The target was a VRR-NUC domain-containing protein from Sphingomonas sanxanigenens, possibly a single domain of it, with this sequence: MAGVTAWYLKKPREHATGAKRRRRKAPGALERPIQRSIIELIETLGLKVAAVPNASKLAGDAANRAKLIAAMKKDGLRPGFPDLIVMGRKPGQIGVLECKREKDGRLSVEQKEWRDFFIEVGHPWACVTSVDEALAAIKSWGWLA

The starting design was a 63-residue minibinder: SDERKERMYVEPIAILQAQKDEVEDEIAAGEATEELRRVAAVLQEAIDGFKRELEEVRRRLAQ

Modelled complex:
């Protein structure tokens, strides 16, 4: 059992009626509009993408987060794994994106360790704060030609 | 070195597998959607890609 809910996979609750405007802004920091927009960009470019949530982004108090992090580690999930995994059109085109808010964006020690890993083995890594930055990063990987 | 690459590839495979297992659990629990199935497929493709890299590293180490 993974123990971590794939929060990205649970869409914000939208009711099918065209007029329902439920409380769509109630969620805390776990709702990531910029990340959703980046995912949509990647899909529009014809590439594949999946969110890979980590415990540091889960809502709740610190004690609950510590328990979830320990469960994740027993299941082989380290903190700081990048937010998105992106697949290009060719085998071996595997890249990752860390999505940060511009003004809050320092990488944690764990995120830097993952960055260094991907750079060392030769998979593209980028930290982005906007749709424009994500597009520039993917273009720089050479996957859109 | 290849010995280091072997160790380094094991962990992302485990992380992606754990995430895929969670998605599969949600599908099995009746929360299946087209999007969940698509995400599971992307995770599996990434897992397979990293496994191919690990297999190649292990083959070089065995030679």

All structures and binding effects described here were computed, and none was measured in an experiment.

The site centred on a hydrophobic patch of the target, formed by Ala50, Ile85, Met87 and Ile94 in strands, Trp114, Phe117 and Phe118 in a helix, and Val52, Leu77, Phe81 and His123 in loops. The target's charged Glu43, Lys48, Arg78 and Glu120 bordered it. The binder laid two helices across this surface. Each variant carried one mutation and was compared with the current lead, initially the starting design.

## Variant 1: Ala46Leu

Ala46, in the binder's second helix, rested against the target's Ile85. Its replacement with leucine was predicted to be strongly deleterious, and the variant could not be placed reliably on the target. The helix probably lay too close to the target's strands to admit a larger side chain.

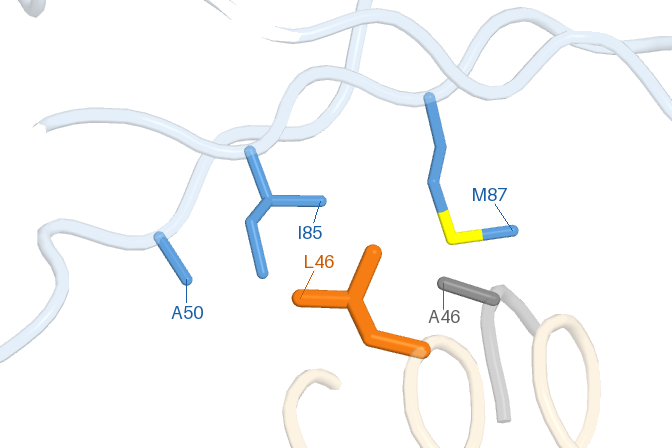
Ala46Leu beside target Ala50, Ile85 and Met87, with the old side chain gray, the new one orange and target residues blue. The close-ups each come from a single predicted structure, whose polar contacts are dashed; the text follows the consensus of the predictions, so the two can differ.

## Variant 2: Phe50Leu

One turn along, the binder's Phe50 contacted the target's Ile94, Phe118 and His123. With leucine there, the design ranked far worse and had no dependable binding mode. Leucine is hydrophobic too, but it presumably lacked the reach and flat face that suited this partly aromatic pocket.

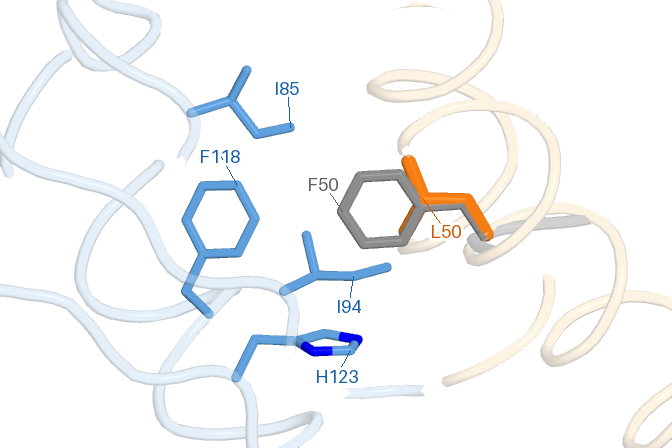
Phe50Leu superimposed on the earlier pose, with target Ile94, Phe118 and His123.

## Variant 3: Ile15Lys

In the binder's first helix, Ile15 lay against the target's Leu77, Phe81 and Trp114. The lysine variant was predicted to bind much worse, and its position on the target was uncertain. A charge among these nonpolar groups would be costly to strip of water, and the target's nearby Arg78 may have repelled it.

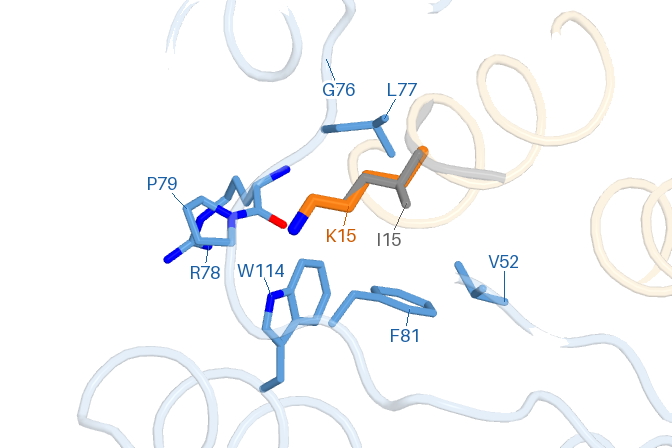
Ile15Lys superimposed on the earlier pose, with target Leu77, Arg78, Phe81 and Trp114.

## Variant 4: Glu22Phe

Farther along the first helix, Glu22 only grazed the target's Ala6. Substituting phenylalanine was predicted to be neutral, and the mutation was not kept. The ring reached the target's Asn64 and Leu68 as the binder moved, but these peripheral contacts apparently offered no net advantage.

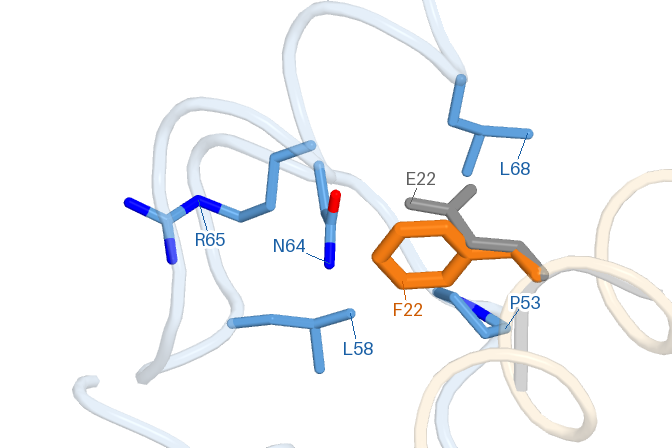
Glu22Phe near target Asn64 and Leu68, with the old binder superimposed on the new pose.

## Variant 5: Glu11Arg

The binder's Glu11, in the first helix, touched the target's Trp114 and formed a salt bridge with its Arg78. When it became arginine, the modelled interaction got much weaker and no credible arrangement emerged. Placing a long, positive side chain beside Arg78 probably introduced repulsion.

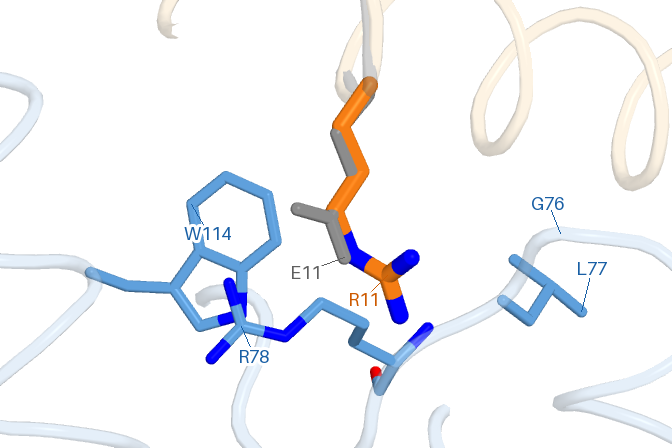
Glu11Arg superimposed on the earlier pose, with target Arg78 and Trp114.

## Variant 6: Glu11Gln

The same glutamate, paired with Arg78 and touching Trp114, was next changed to glutamine. This variant ranked far better and became the current lead.

Gln11 contacted the target's Leu77, Arg78 and Trp114 and formed a hydrogen bond to the backbone of Arg78. The binder also shifted: its Lys5 met the target's Val121 and its Met8 reached Arg78 and Trp114, while its Pro12 left Phe117. Glutamine is about the size of glutamate, but is uncharged and can donate hydrogen bonds. Gripping the loop backbone with a group that was easier to bury may have been worth more than the salt bridge. Loss of that bridge was therefore unlikely to be the whole explanation for the arginine result.

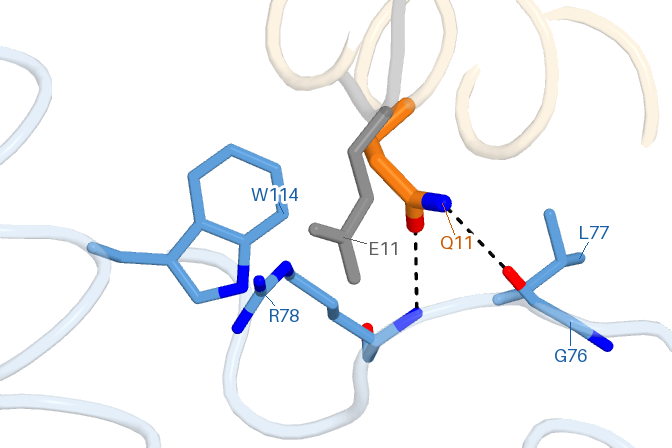
Glu11Gln with target Gly76, Leu77, Arg78 and Trp114.

## Variant 7: Phe50Leu with Gln11 present

In the current lead, the binder's Phe50 touched the target's Ile85 as well as Ile94, Phe118 and His123. Leucine was again predicted to be strongly deleterious, leaving the binding mode unresolved. The same result in both backgrounds suggested that the ring was an anchor for the second helix.

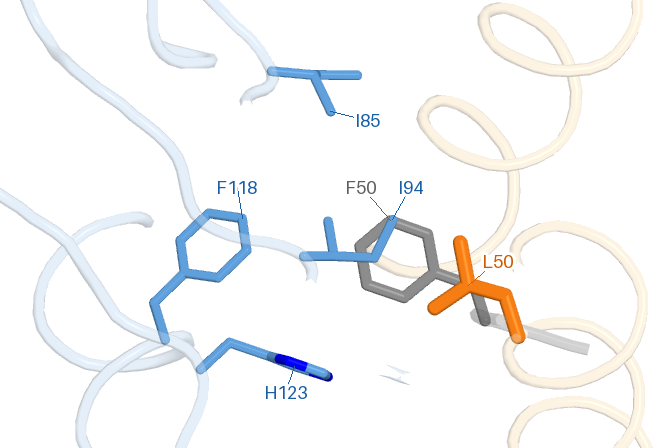
Phe50Leu with target Ile85, Ile94, Phe118 and His123.

## Variant 8: Met8Asp

Met8, in the binder's first helix, lay across the target's Arg78, Trp114 and Phe117. Changing it to aspartate made the modelled interaction far weaker, with no trustworthy placement. Although Arg78 offered an opposite charge, a short carboxylate probably could not replace a flexible, nonpolar chain covering aromatic rings.

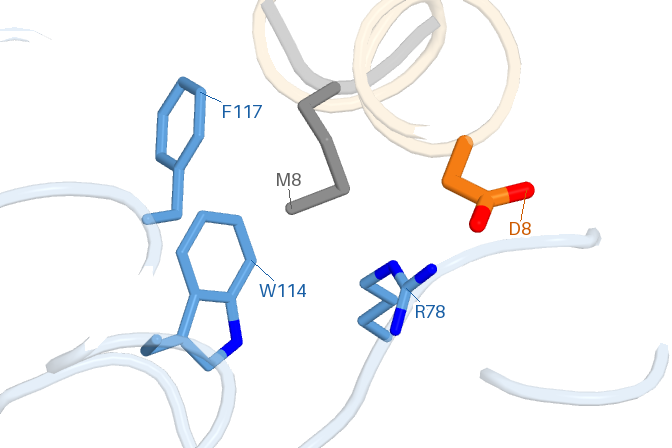
Met8Asp superimposed on the earlier pose, with target Arg78, Trp114 and Phe117.

## Variant 9: Leu16His

The first helix also set Leu16 against the target's Ile85, near Val52 and Phe81. The histidine variant ranked far worse and did not settle convincingly on the target. Its rigid, polar ring was probably a poor match for this nonpolar recess.

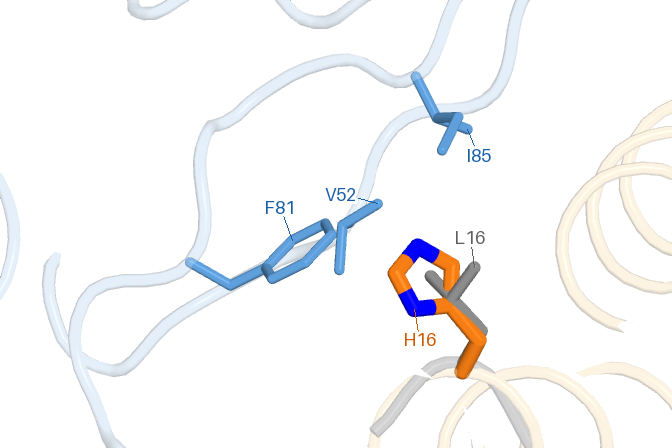
Leu16His superimposed on the earlier pose, with target Val52, Phe81 and Ile85.

## Variant 10: Leu16Arg

Arginine was then tried in place of the same leucine, opposite the target's Ile85. It was predicted to bind much worse, and the geometry of the complex was uncertain. The recess likely had neither room for the long chain nor a partner for its charge.

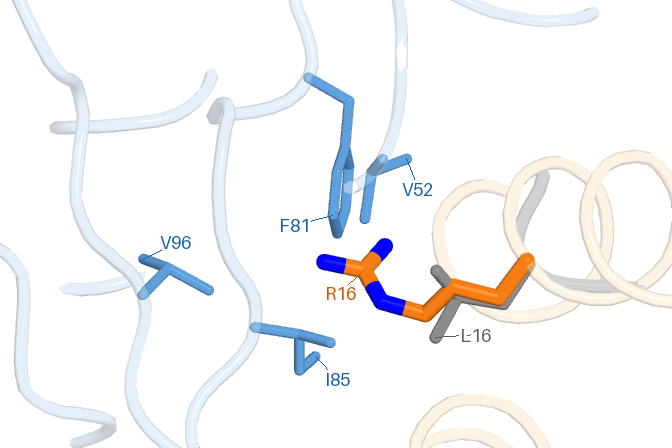
Leu16Arg superimposed on the earlier pose, with target Val52, Phe81, Ile85 and Val96.

## Variant 11: Arg4Asn

Near the start of the binder's first helix, Arg4 formed a salt bridge with the target's Glu120. With asparagine instead, the design ranked about the same, so arginine stayed. Asn4 made no persistent contact with the target. The ion pair evidently contributed little, as is common at an interface edge where water competes for both charges.

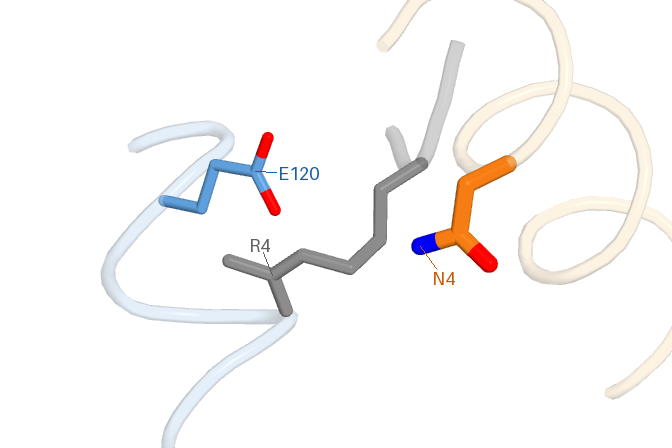
Arg4Asn with target Glu120.

## Variant 12: Leu16Phe

The binder's Leu16, in contact with the target's Ile85, was next replaced by phenylalanine. The mutation was predicted to be strongly deleterious. Yet Phe16 touched the target's Val52, Phe81 and Ile85, so the contacts alone did not explain the loss. Together with histidine and arginine, it suggested that the recess selected for leucine's size and shape, and that hydrophobicity was not enough.

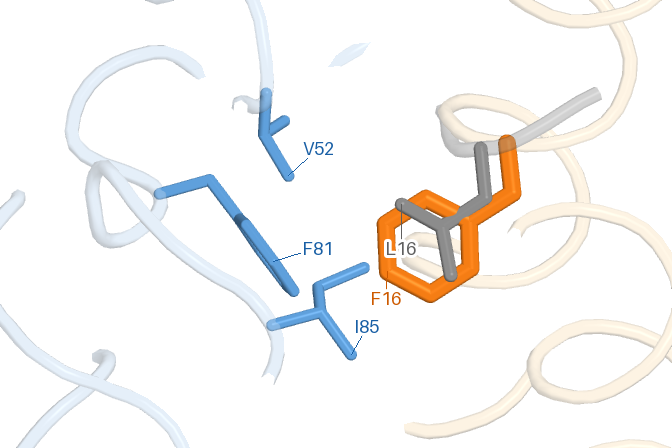
Leu16Phe with target Val52, Phe81 and Ile85.

## Variant 13: Pro12Ala

Pro12 sat within the binder's first helix, facing the target's Phe81 and Trp114. Alanine at this position was predicted to be beneficial, and the variant, which retained Gln11, became the current lead.

Ala12 touched the same rings, and the binder's Glu53 lost a contact with the target's His123, so added contacts did not account for the gain. A likely explanation lay in the backbone. Proline cannot donate a helical hydrogen bond, whereas alanine favors a regular helix and is still small enough for a close approach.

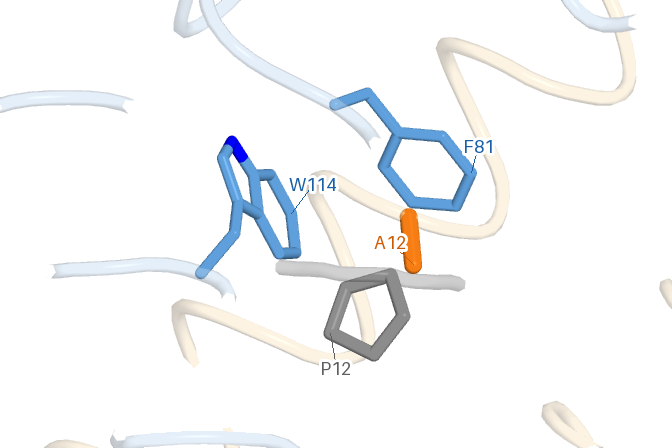
Pro12Ala with target Phe81 and Trp114.

## Variant 14: Leu43Phe

In the binder's second helix, Leu43 rested on the target's Ala50. Phenylalanine left the predicted binding essentially unchanged and was not adopted. Phe43 still touched Ala50, while the binder's Val42 and Glu45 lost their packing against the target's Lys48. The ring seemed to be accommodated without finding additional surface.

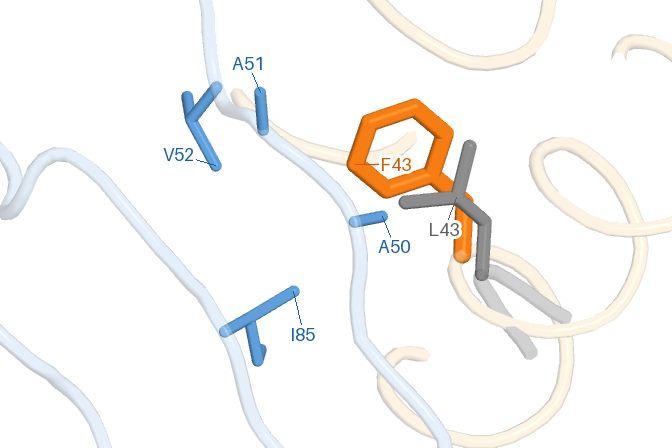
Leu43Phe with target Ala50, Val52 and Ile85.

## Variant 15: Ala46Tyr

The binder's Ala46 now contacted both Ile85 and Met87 of the target. Exchanging it for tyrosine made the modelled interaction much weaker, and the binder had no well-defined position. As with leucine, the added bulk probably kept the second helix from lying against the strands.

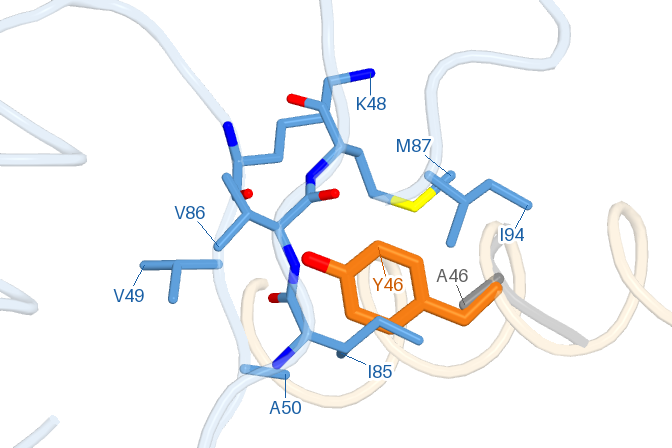
Ala46Tyr superimposed on the earlier pose, with target Ala50, Ile85, Met87 and Ile94.

## Variant 16: Leu36Tyr

Leu36, early in the binder's second helix, had no lasting contact with the target. Tyrosine there was predicted to be neutral and was not carried forward. Tyr36 likewise stayed out of the interface, which probably explained the tolerance, although the binder moved and its Glu45 stopped packing against the target's Lys48.

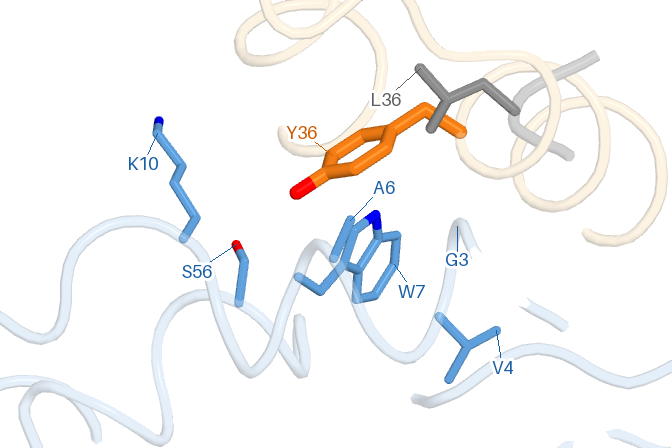
Leu36Tyr with target Val4, Ala6, Trp7 and Lys10.

## Variant 17: Ala12Tyr

The binder's Ala12, facing the target's Phe81 and Trp114, was changed to tyrosine. This variant ranked far worse, and no reliable complex was obtained. Aromatic neighbors might seem to invite another ring, but a space that held proline or alanine was probably too tight for one.

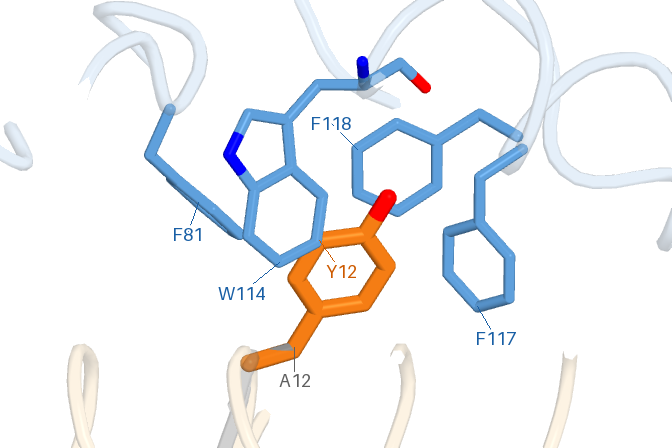
Ala12Tyr superimposed on the earlier pose, with target Phe81, Trp114, Phe117 and Phe118.

## Variant 18: Ile15Val

The binder's Ile15, lying against the target's Phe81 and Trp114, was shortened to valine. The design was predicted to bind about as well as before, and isoleucine was retained. Val15 touched only Phe81, and packing was also lost between binder Ala12 and target Phe81 and between binder Glu45 and target Lys48. Set beside the lysine result, this suggested that nonpolar character mattered more here than exact size.

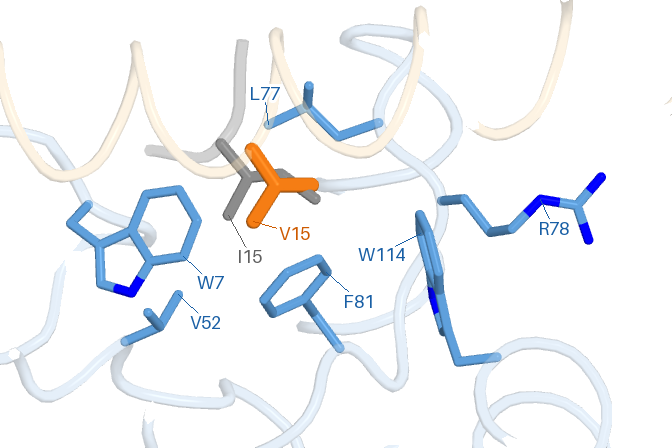
Ile15Val with target Leu77, Phe81 and Trp114.

## The final design

The best design carried Glu11Gln and Pro12Ala: SDERKERMYVQAIAILQAQKDEVEDEIAAGEATEELRRVAAVLQEAIDGFKRELEEVRRRLAQ

It ranked far better than the starting design, and its interface was predicted with confidence. In it, the binder's Gln11 formed hydrogen bonds to the backbone of both Gly76 and Arg78 in the target.

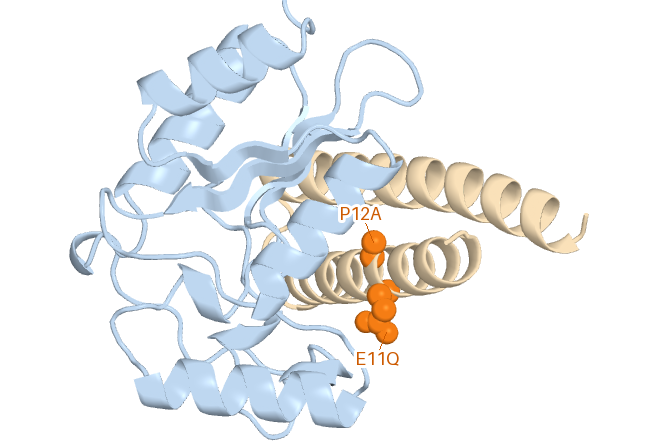
The whole final complex, with the target pale blue, the binder pale orange and the side chains changed by Glu11Gln and Pro12Ala as orange spheres.

## What the target wants from a binder

The predictions favored a closely fitted nonpolar face. On the binder's first helix, this meant methionine at position 8 over the target's Trp114 and Phe117, alanine at 12 against Phe81 and Trp114, isoleucine or valine at 15, and leucine at 16 among Val52, Phe81 and Ile85. Beside these, an uncharged glutamine at 11, bonded to the target's loop backbone, was preferred to either glutamate or arginine.

On the second helix, they favored a small residue at 46 over the target's Ile85 and Met87, and phenylalanine at 50 against Ile94, Phe118 and His123. Position 43 accepted leucine or phenylalanine, and the substitutions at 4, 22 and 36 made little difference. The binder's Tyr9, Gln19, Arg38, Val42 and Glu45 also contacted the target, but were never varied.

The changes to avoid, according to the predictions, were charge at 8, 15 or 16, positive charge at 11, bulk at 12 or 46, a ring at 16, proline at 12 and loss of the ring at 50.